Substitutions in a nanobody modeled against the UvrC GIY-YIG domain

The target is the GIY-YIG domain of UvrABC system protein C from Methanococcoides burtonii.

Target sequence: ELPGVYLMKDISDNIIYIGKAKSLKKRVSQYFQSSKNHSSKTRAMVRKIADVDYIVTESEVAALILEANLVKKNRPHYNI

Starting nanobody, numbered sequentially: EVQLVESGGGLVQAGGSLRLSCVASGINVRIANMAWYRQPPGNERDWVATILVRVPFYADSVKGRFTVSRDNAKNTLYLQMNSLEPEDTATYYCWDAENEIWGQGTLVTVSS

Predicted complex (target, then binder):
């Protein structure tokens, strides 16, 4: 299980959400599981996801820093 | 109108294989975010697998045994199920993320 940042992209290859995780594959898979906990915003986002890219980092701290920088640069629709 | 029709279910012995089909109309399977779910008897619907445009994801319980794929010419999503176990017994549903449409389901029964 690898820490890092994931980039959720729509069909047009636009980055629509950026997140970080301690375990990239486990975290991303959770979005696709049926869950009562998904907000309507999260469900709307999941419907739009066409692809996911990963950036593996050396640590959780590195993932945190990278995620913050990428969110600032890209301002994805589904990030705050 | 979007419509999804599953088929290929049936009775199979443990250790056996089945391939489920989901024929779609009203959407282009090549570019659709689609998934397979299953509902064991008396239980909630569980996620099985999702296929995005380029990448699939699988539930831990089926990883290595199940494979999701597409046939773009037939506009069909497949679920290849190998090494079936009695715990895989369920009604299997195809799902389209964009329209939030479910198929009617196809029953898979795995006997010991």
């Amino acid at each position: 299980e690898l820490p890092g940042v994931y980039l959720m992209k729509d069909i047009s290859d636009n980055i629509i959400y950026i997140g970080k995780a301690k375990s990239l594959k486990k975290r991303v898979s959770q979005y696709f599981q049926s869950s009562k906990n998904h907000s309507s915003k999260t469900r709307a986002m999941v419907r739009k996801i066409a692809d996911v890219d990963y950036i593996v980092t050396e640590s959780e701290v590195a993932a945190l820093i990278l995620e913050a920088n990428l969110v600032k640069k890209n301002r994805p629709h589904y990030n705050i | 109108e979007v419509q999804l029709v599953e088929s290929g279910g049936g009775l199979v012995q443990a250790g056996g294989s089945l391939r489920l089909s989901c024929v779609a109309s009203g959407i282009n399977v090549r570019i659709a975010n689609m998934a397979w779910y299953r509902q064991p008897p008396g239980n909630e619907r569980d996620w099985v697998a999702t296929i995005l445009v380029r990448v699939p994801f699988y539930a831990d319980s089926v990883k290595g045994r199940f494979t999701v794929s597409r046939d773009n010419a037939k506009n069909t999503l497949y679920l290849q199920m190998n090494s079936l176990e009695p715990e895989d017994t369920a009604t299997y549903y195809c799902w389209d993320a964009e329209n939030e449409i479910w198929g009617q389901g196809t029953l898979v029964t795995v006997s010991s």

All structures are computed, so every effect on binding is a prediction rather than a measurement.

1. p.Asn33Glu is predicted to impair binding and is not kept. In CDR1, Asn33 hydrogen-bonds to the backbone of target Val46 and Ile49, whereas the variant cannot be placed reliably. Glutamate's carboxylate cannot donate hydrogen bonds and probably sits poorly against backbone carbonyls.

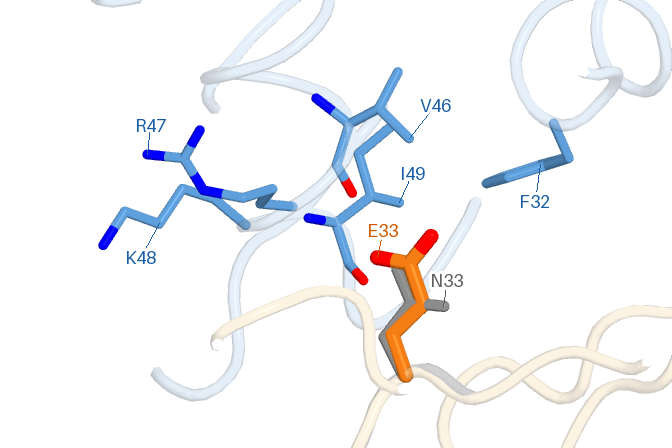
p.Asn33Glu overlaid on the earlier pose near target Val46 and Ile49, with the old side chain gray, the new one orange and target residues blue. Here and below, any dashes link polar atoms that lie close in one sampled model; the discussion ignores those that don't recur across predictions.

2. p.Val53Arg is favored by the calculation and becomes the running best. This CDR2 position keeps its main-chain hydrogen bond with target Ala50 but trades packing there for packing and a salt bridge with target Asp51. Binder Arg54 also gains a salt bridge to target Asp53, suggesting that this acidic strand accommodates positive charge.

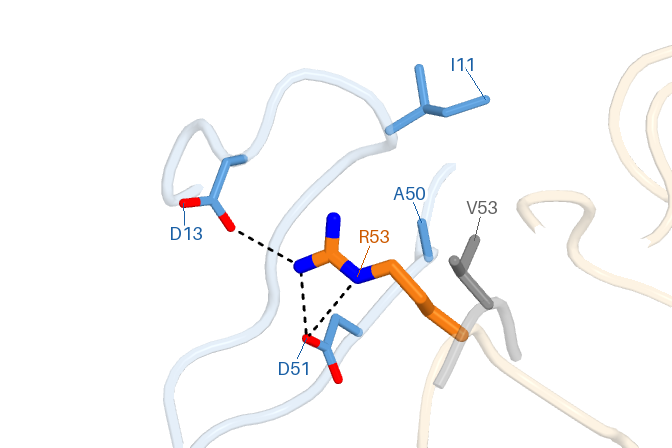
p.Val53Arg with target Ile11, Asp13, Ala50 and Asp51.

3. p.Glu98Leu gives a better predicted binder and is carried forward. Both CDR3 side chains merely graze target Ile11 and Arg47, so the benefit may be indirect. In CDR1, Arg30 and Ala32 replace Ile31 against target Ile11, and Ala32 also meets target Ala50.

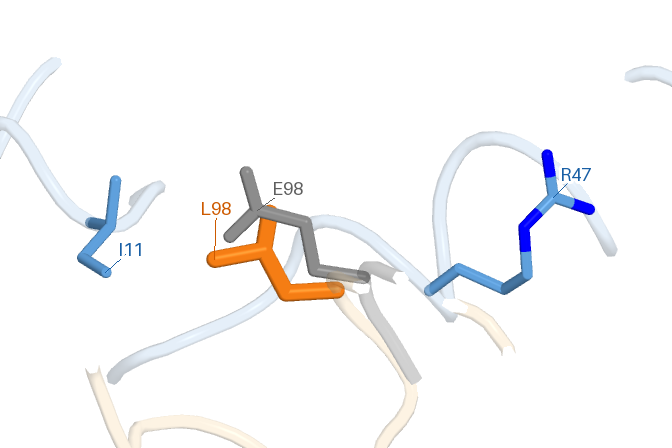
p.Glu98Leu with target Ile11 and Arg47.

4. p.Leu52Val + p.Arg53Pro + p.Phe57Tyr, all in CDR2, is strongly disfavored by the calculation and is dropped. Val52 retains leucine's partners, and Tyr57 adds a hydrogen bond to target Tyr54. Pro53, lacking an amide hydrogen, loses the main-chain bond with target Ala50, along with arginine's contacts in the running best to target Ile11, Asp13 and Asp51. Binder Arg30 and Ala32 also lose their packing. Proline is a plausible cause, but is not tested alone.

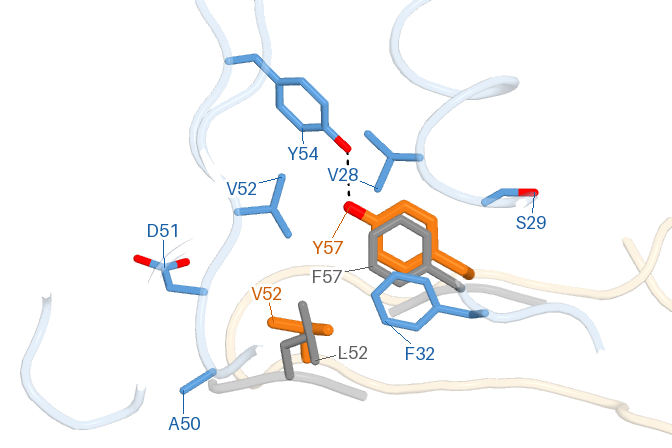
p.Leu52Val and p.Phe57Tyr with target residues including Phe32, Ala50 and Tyr54.

5. p.Ala32Trp + p.Asn33Met + p.Leu52Trp makes a much poorer predicted binder, with no dependable pose, and is discarded. In the running best, Ala32 and Leu52 flank target Ala50 while Asn33 bonds to the target backbone. The tryptophans may crowd this site, and methionine lacks asparagine's amide, but their effects cannot be separated.

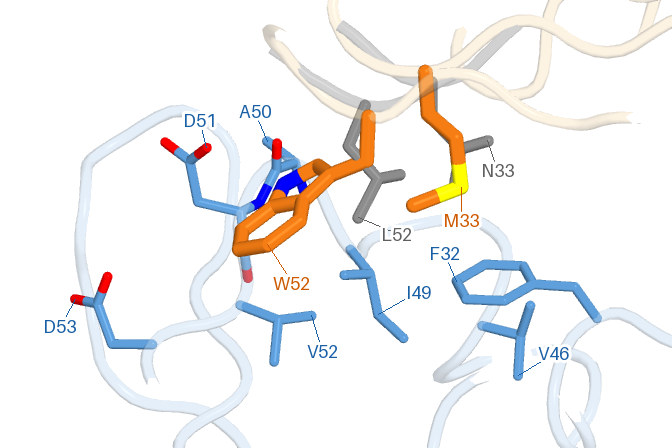
p.Leu52Trp and p.Asn33Met overlaid on the earlier pose near target Phe32, Val46 and Ile49 to Asp53.

6. p.Thr50Ile is predicted to impair binding severely, so threonine stays. Thr50 in CDR2 rests against Phe32 on a target helix, and the variant yields no trustworthy complex. Despite this aromatic neighbor, there may be too little room for a larger hydrophobic side chain.

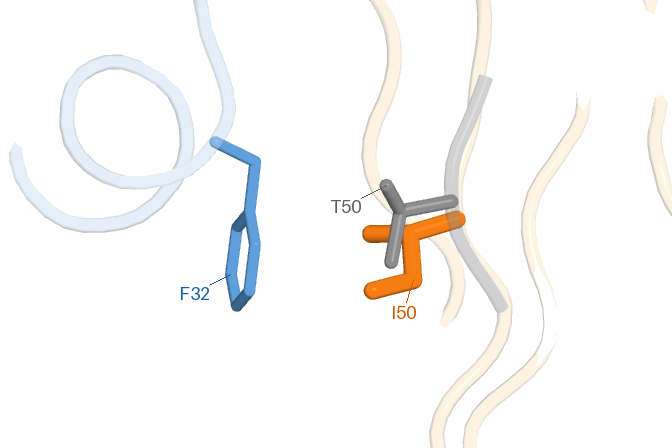
p.Thr50Ile with target Phe32.

7. p.Glu100Gly leaves predicted binding essentially unchanged and is not adopted here. CDR3 gives up glutamate's packing and salt bridge with target Arg47, while the backbone of binder Ala97 gains a hydrogen bond to that residue. Either the new bond compensates or the salt bridge contributes little.

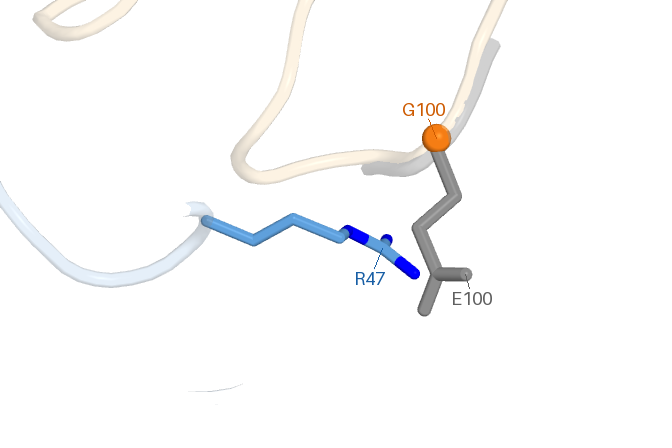
p.Glu100Gly with target Arg47.

8. The calculation favors p.Arg53Leu + p.Val55His + p.Glu100Gly, which becomes the running best. Leu53 gives up arginine's contacts with target Ile11, Asp13 and Asp51, but keeps the main-chain bond with target Ala50 and packs against it. Where Val55 only brushes target Val52, His55 packs on it and hydrogen-bonds to its backbone. Binder Arg54 also bonds to that backbone, and Asn33 to that of target Arg47. Gly100 again forgoes the salt bridge. Since it is neutral alone, the CDR2 pair probably supplies the gain, though neither member is isolated.

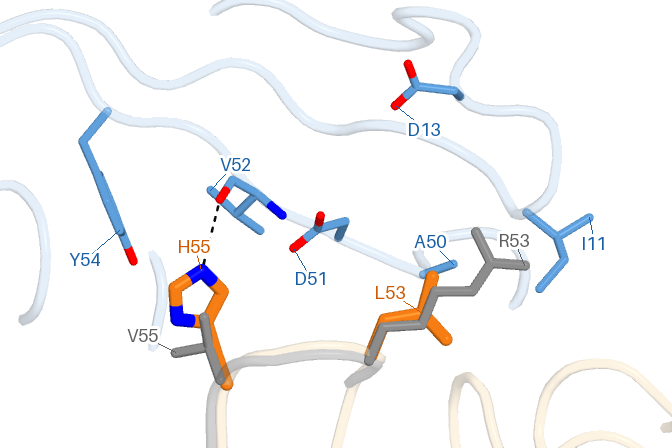
p.Arg53Leu and p.Val55His with target residues including Ala50, Asp51 and Val52.

9. p.Pro56Thr is predicted to improve binding and is retained. Neither residue makes lasting contact with the target, but neighboring His55 gains a hydrogen bond to target Asp51. Removing proline's ring may let CDR2 settle better along the target strand.

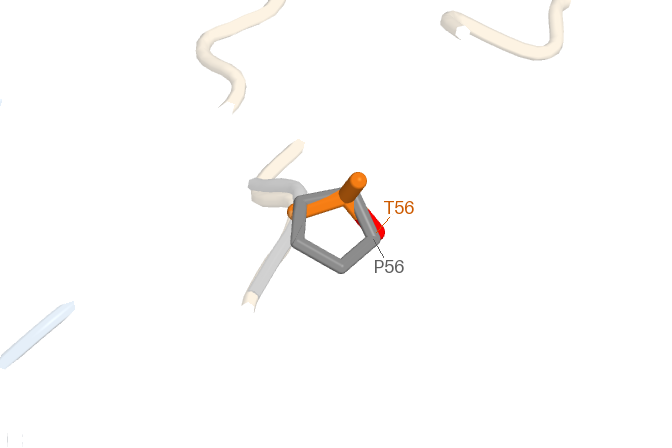
p.Pro56Thr, with no target residue near enough to draw.

10. With p.Leu52His, the nanobody is a far poorer predicted binder, and leucine is kept. Leu52 lies against target Phe32, Ile49 and Ala50, whereas the variant has no reliable placement. A polar, rigid imidazole probably fits this hydrophobic patch badly.

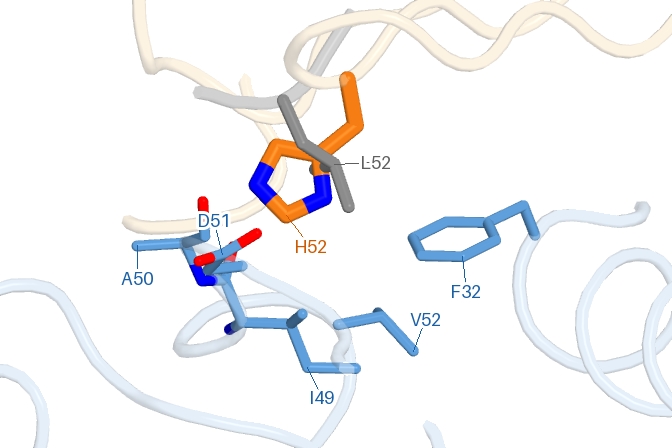
p.Leu52His with target Phe32 and Ile49 to Val52.

11. p.Leu98Ser is disfavored by the calculation and is set aside. In the running best, Leu98 now packs against target Lys48, while serine only skims target Arg47. Binder contacts also shift around target Ile11 and Ala50. A small polar side chain presumably cannot replace leucine's nonpolar surface.

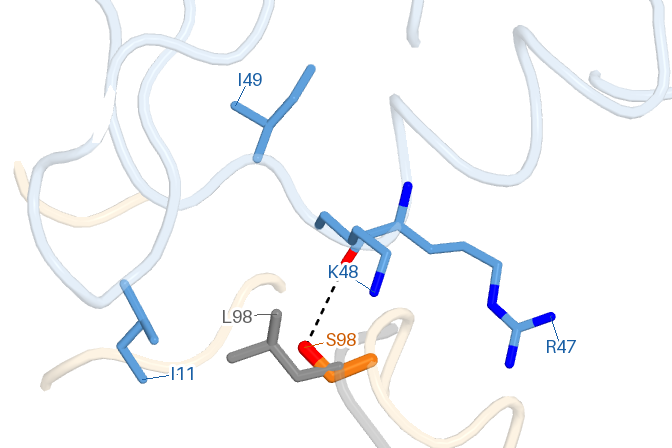
p.Leu98Ser with target Ile11, Arg47, Lys48 and Ile49.

12. p.Arg30Lys + p.Thr50Asn + p.Arg54Ser is predicted to impair binding greatly and is not kept. Lys30 loses arginine's packing on target Ile11, while Asn50 still meets target Phe32. Ser54 hydrogen-bonds to target Asp51 but forfeits the salt bridges to it and target Asp53. Binder Asn33 and Trp47 lose hydrogen bonds to target Arg47 and Ser34, respectively. Lost charge pairing may matter, but no substitution can be singled out.

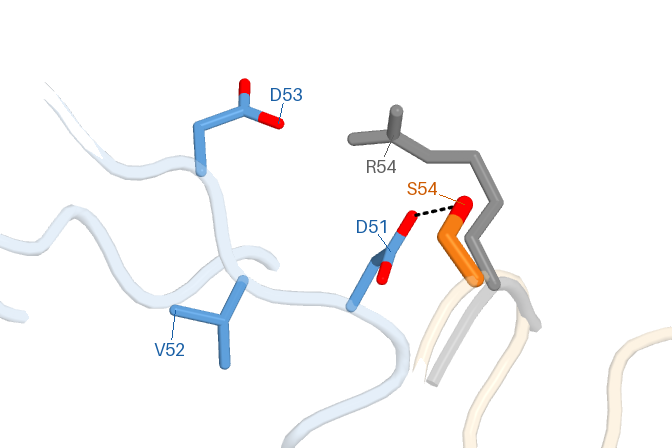
p.Arg54Ser with target Asp51, Val52 and Asp53.

13. p.Leu98Phe is neither favored nor disfavored by the calculation, so leucine remains. Beyond leucine's partner, target Lys48, Phe98 reaches target Ile11, Arg47, Ile49 and Ala50, and its backbone bonds to target Arg47. Binder Asn33 loses its own bond to that residue, which may offset the broader packing.

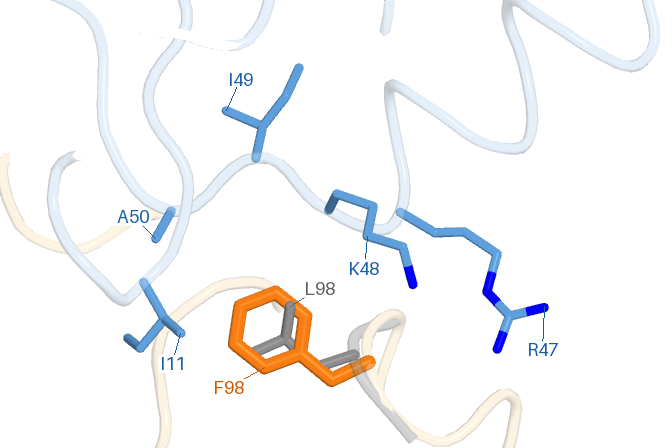
p.Leu98Phe with target Ile11 and Arg47 to Ala50.

14. Predicted binding is about the same with p.Tyr58Leu, and the running best stands. Both CDR2 side chains hardly reach target Ser29, consistent with a peripheral position. Framework Trp47 loses its backbone hydrogen bond to target Ser34 at no evident cost.

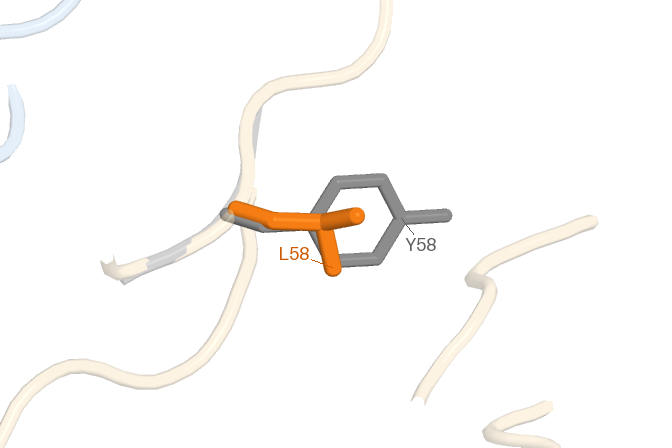
p.Tyr58Leu, with no target residue close enough to show.

15. p.Ala97Asp is heavily disfavored by the calculation and is dropped. Ala97 in CDR3 packs against target Arg47 and bonds to it through its own backbone, whereas the variant finds no convincing pose. Although aspartate could pair with arginine in principle, this close approach may leave no room for a solvated carboxylate.

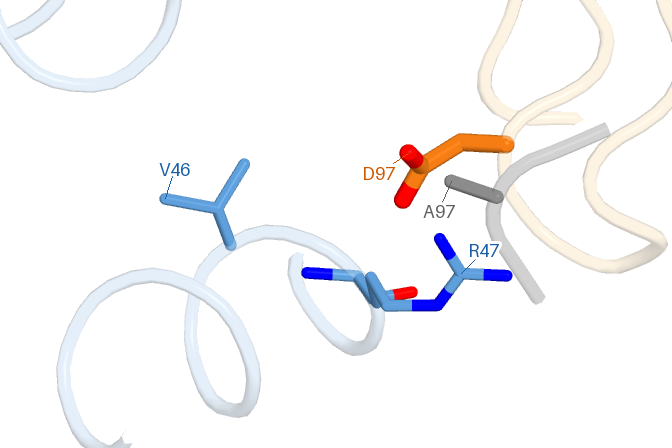
p.Ala97Asp with target Val46 and Arg47.

16. p.Thr50Pro produces a much poorer predicted binder and is discarded. No well-defined complex remains to compare with threonine's packing on target Phe32. Proline may distort the strand entering CDR2, and together with the isoleucine result this suggests a need for threonine's particular size and polarity.

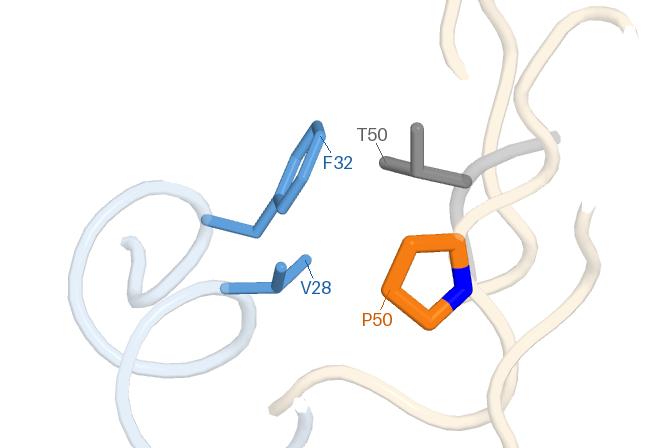
p.Thr50Pro with target Val28 and Phe32.

17. p.Asn33Gln has little effect on predicted binding, and asparagine stays. Glutamine preserves the bonds to the backbone of target Val46 and Ile49, loses that to target Arg47 and adds packing on target Phe32. Binder His55 also loses its bond to target Asp51. The contrast with similarly sized glutamate suggests that a neutral amide donor matters more than length.

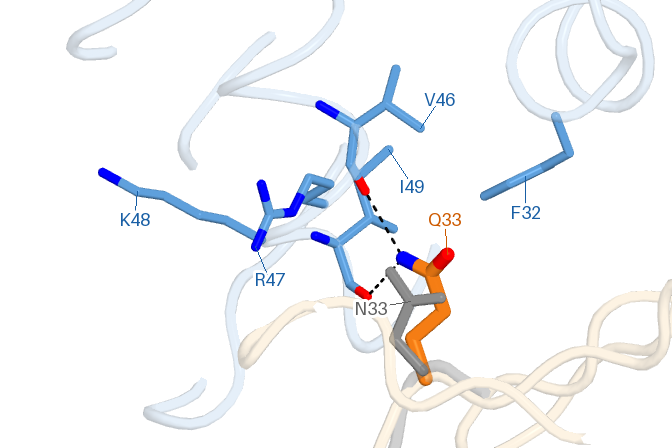
p.Asn33Gln with target Phe32 and Val46 to Ile49.

18. p.Phe57Val is predicted to impair binding and is not adopted. Phe57 covers Val28, Ser29 and Phe32 on the target helix, while valine reaches only target Ser29. It appears too short to span the hydrophobic surface that the ring covers.

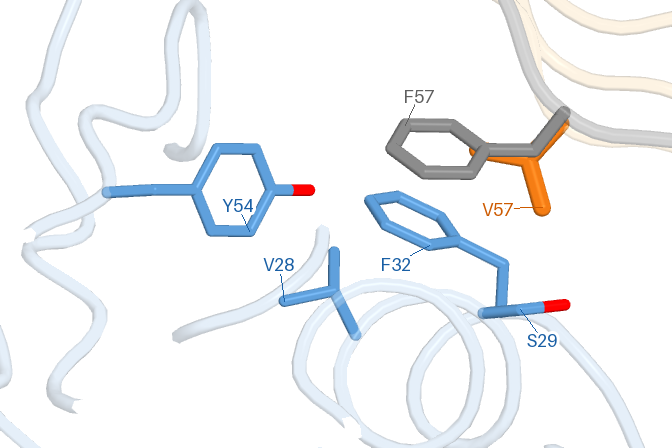
p.Phe57Val with target Val28, Ser29, Phe32 and Tyr54.

The best overall is design 9, carrying p.Val53Leu + p.Val55His + p.Pro56Thr + p.Glu98Leu + p.Glu100Gly. It is a far better predicted binder than the starting nanobody, and its interface is modeled with confidence.

Final sequence: EVQLVESGGGLVQAGGSLRLSCVASGINVRIANMAWYRQPPGNERDWVATILLRHTFYADSVKGRFTVSRDNAKNTLYLQMNSLEPEDTATYYCWDALNGIWGQGTLVTVSS

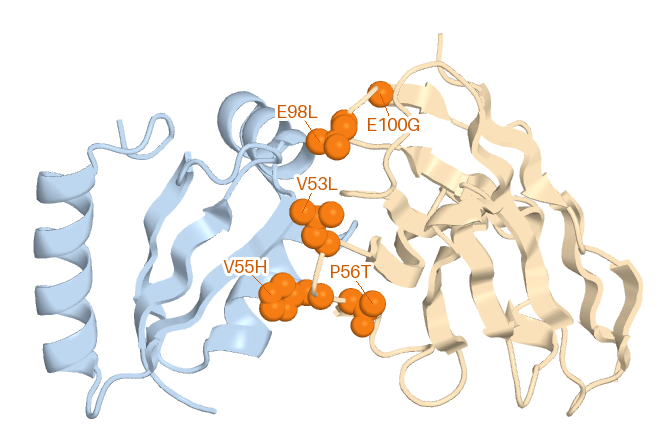
The whole final complex, with the target pale blue, the binder pale orange and side chains that differ from the start as orange spheres.

The predictions favor a binder that surrounds target Phe32 with framework Trp47, a compact Thr50, an aliphatic Leu52 and an aromatic Phe57. They favor an amide at binder position 33, asparagine or glutamine, facing the backbone of target Val46 and Ile49.

Along target Ala50 to Tyr54, the preferred CDR2 keeps the main-chain bond at position 53, offers Arg54 to the aspartates and His55 to target Asp51 and Val52, and has threonine rather than proline at 56. Support for Arg54 and His55 comes from contacts and combined substitutions only. Near target Arg47 and Lys48, the calculation prefers a small Ala97 and leucine or phenylalanine at binder position 98, while Glu100 appears dispensable.

The predictions argue against acidic residues at binder positions 33 and 97, isoleucine or proline at 50, histidine at 52, valine at 57 and serine at 98. Proline at 53 and tryptophan at 32 or 52 are suspect, but appear only alongside other substitutions.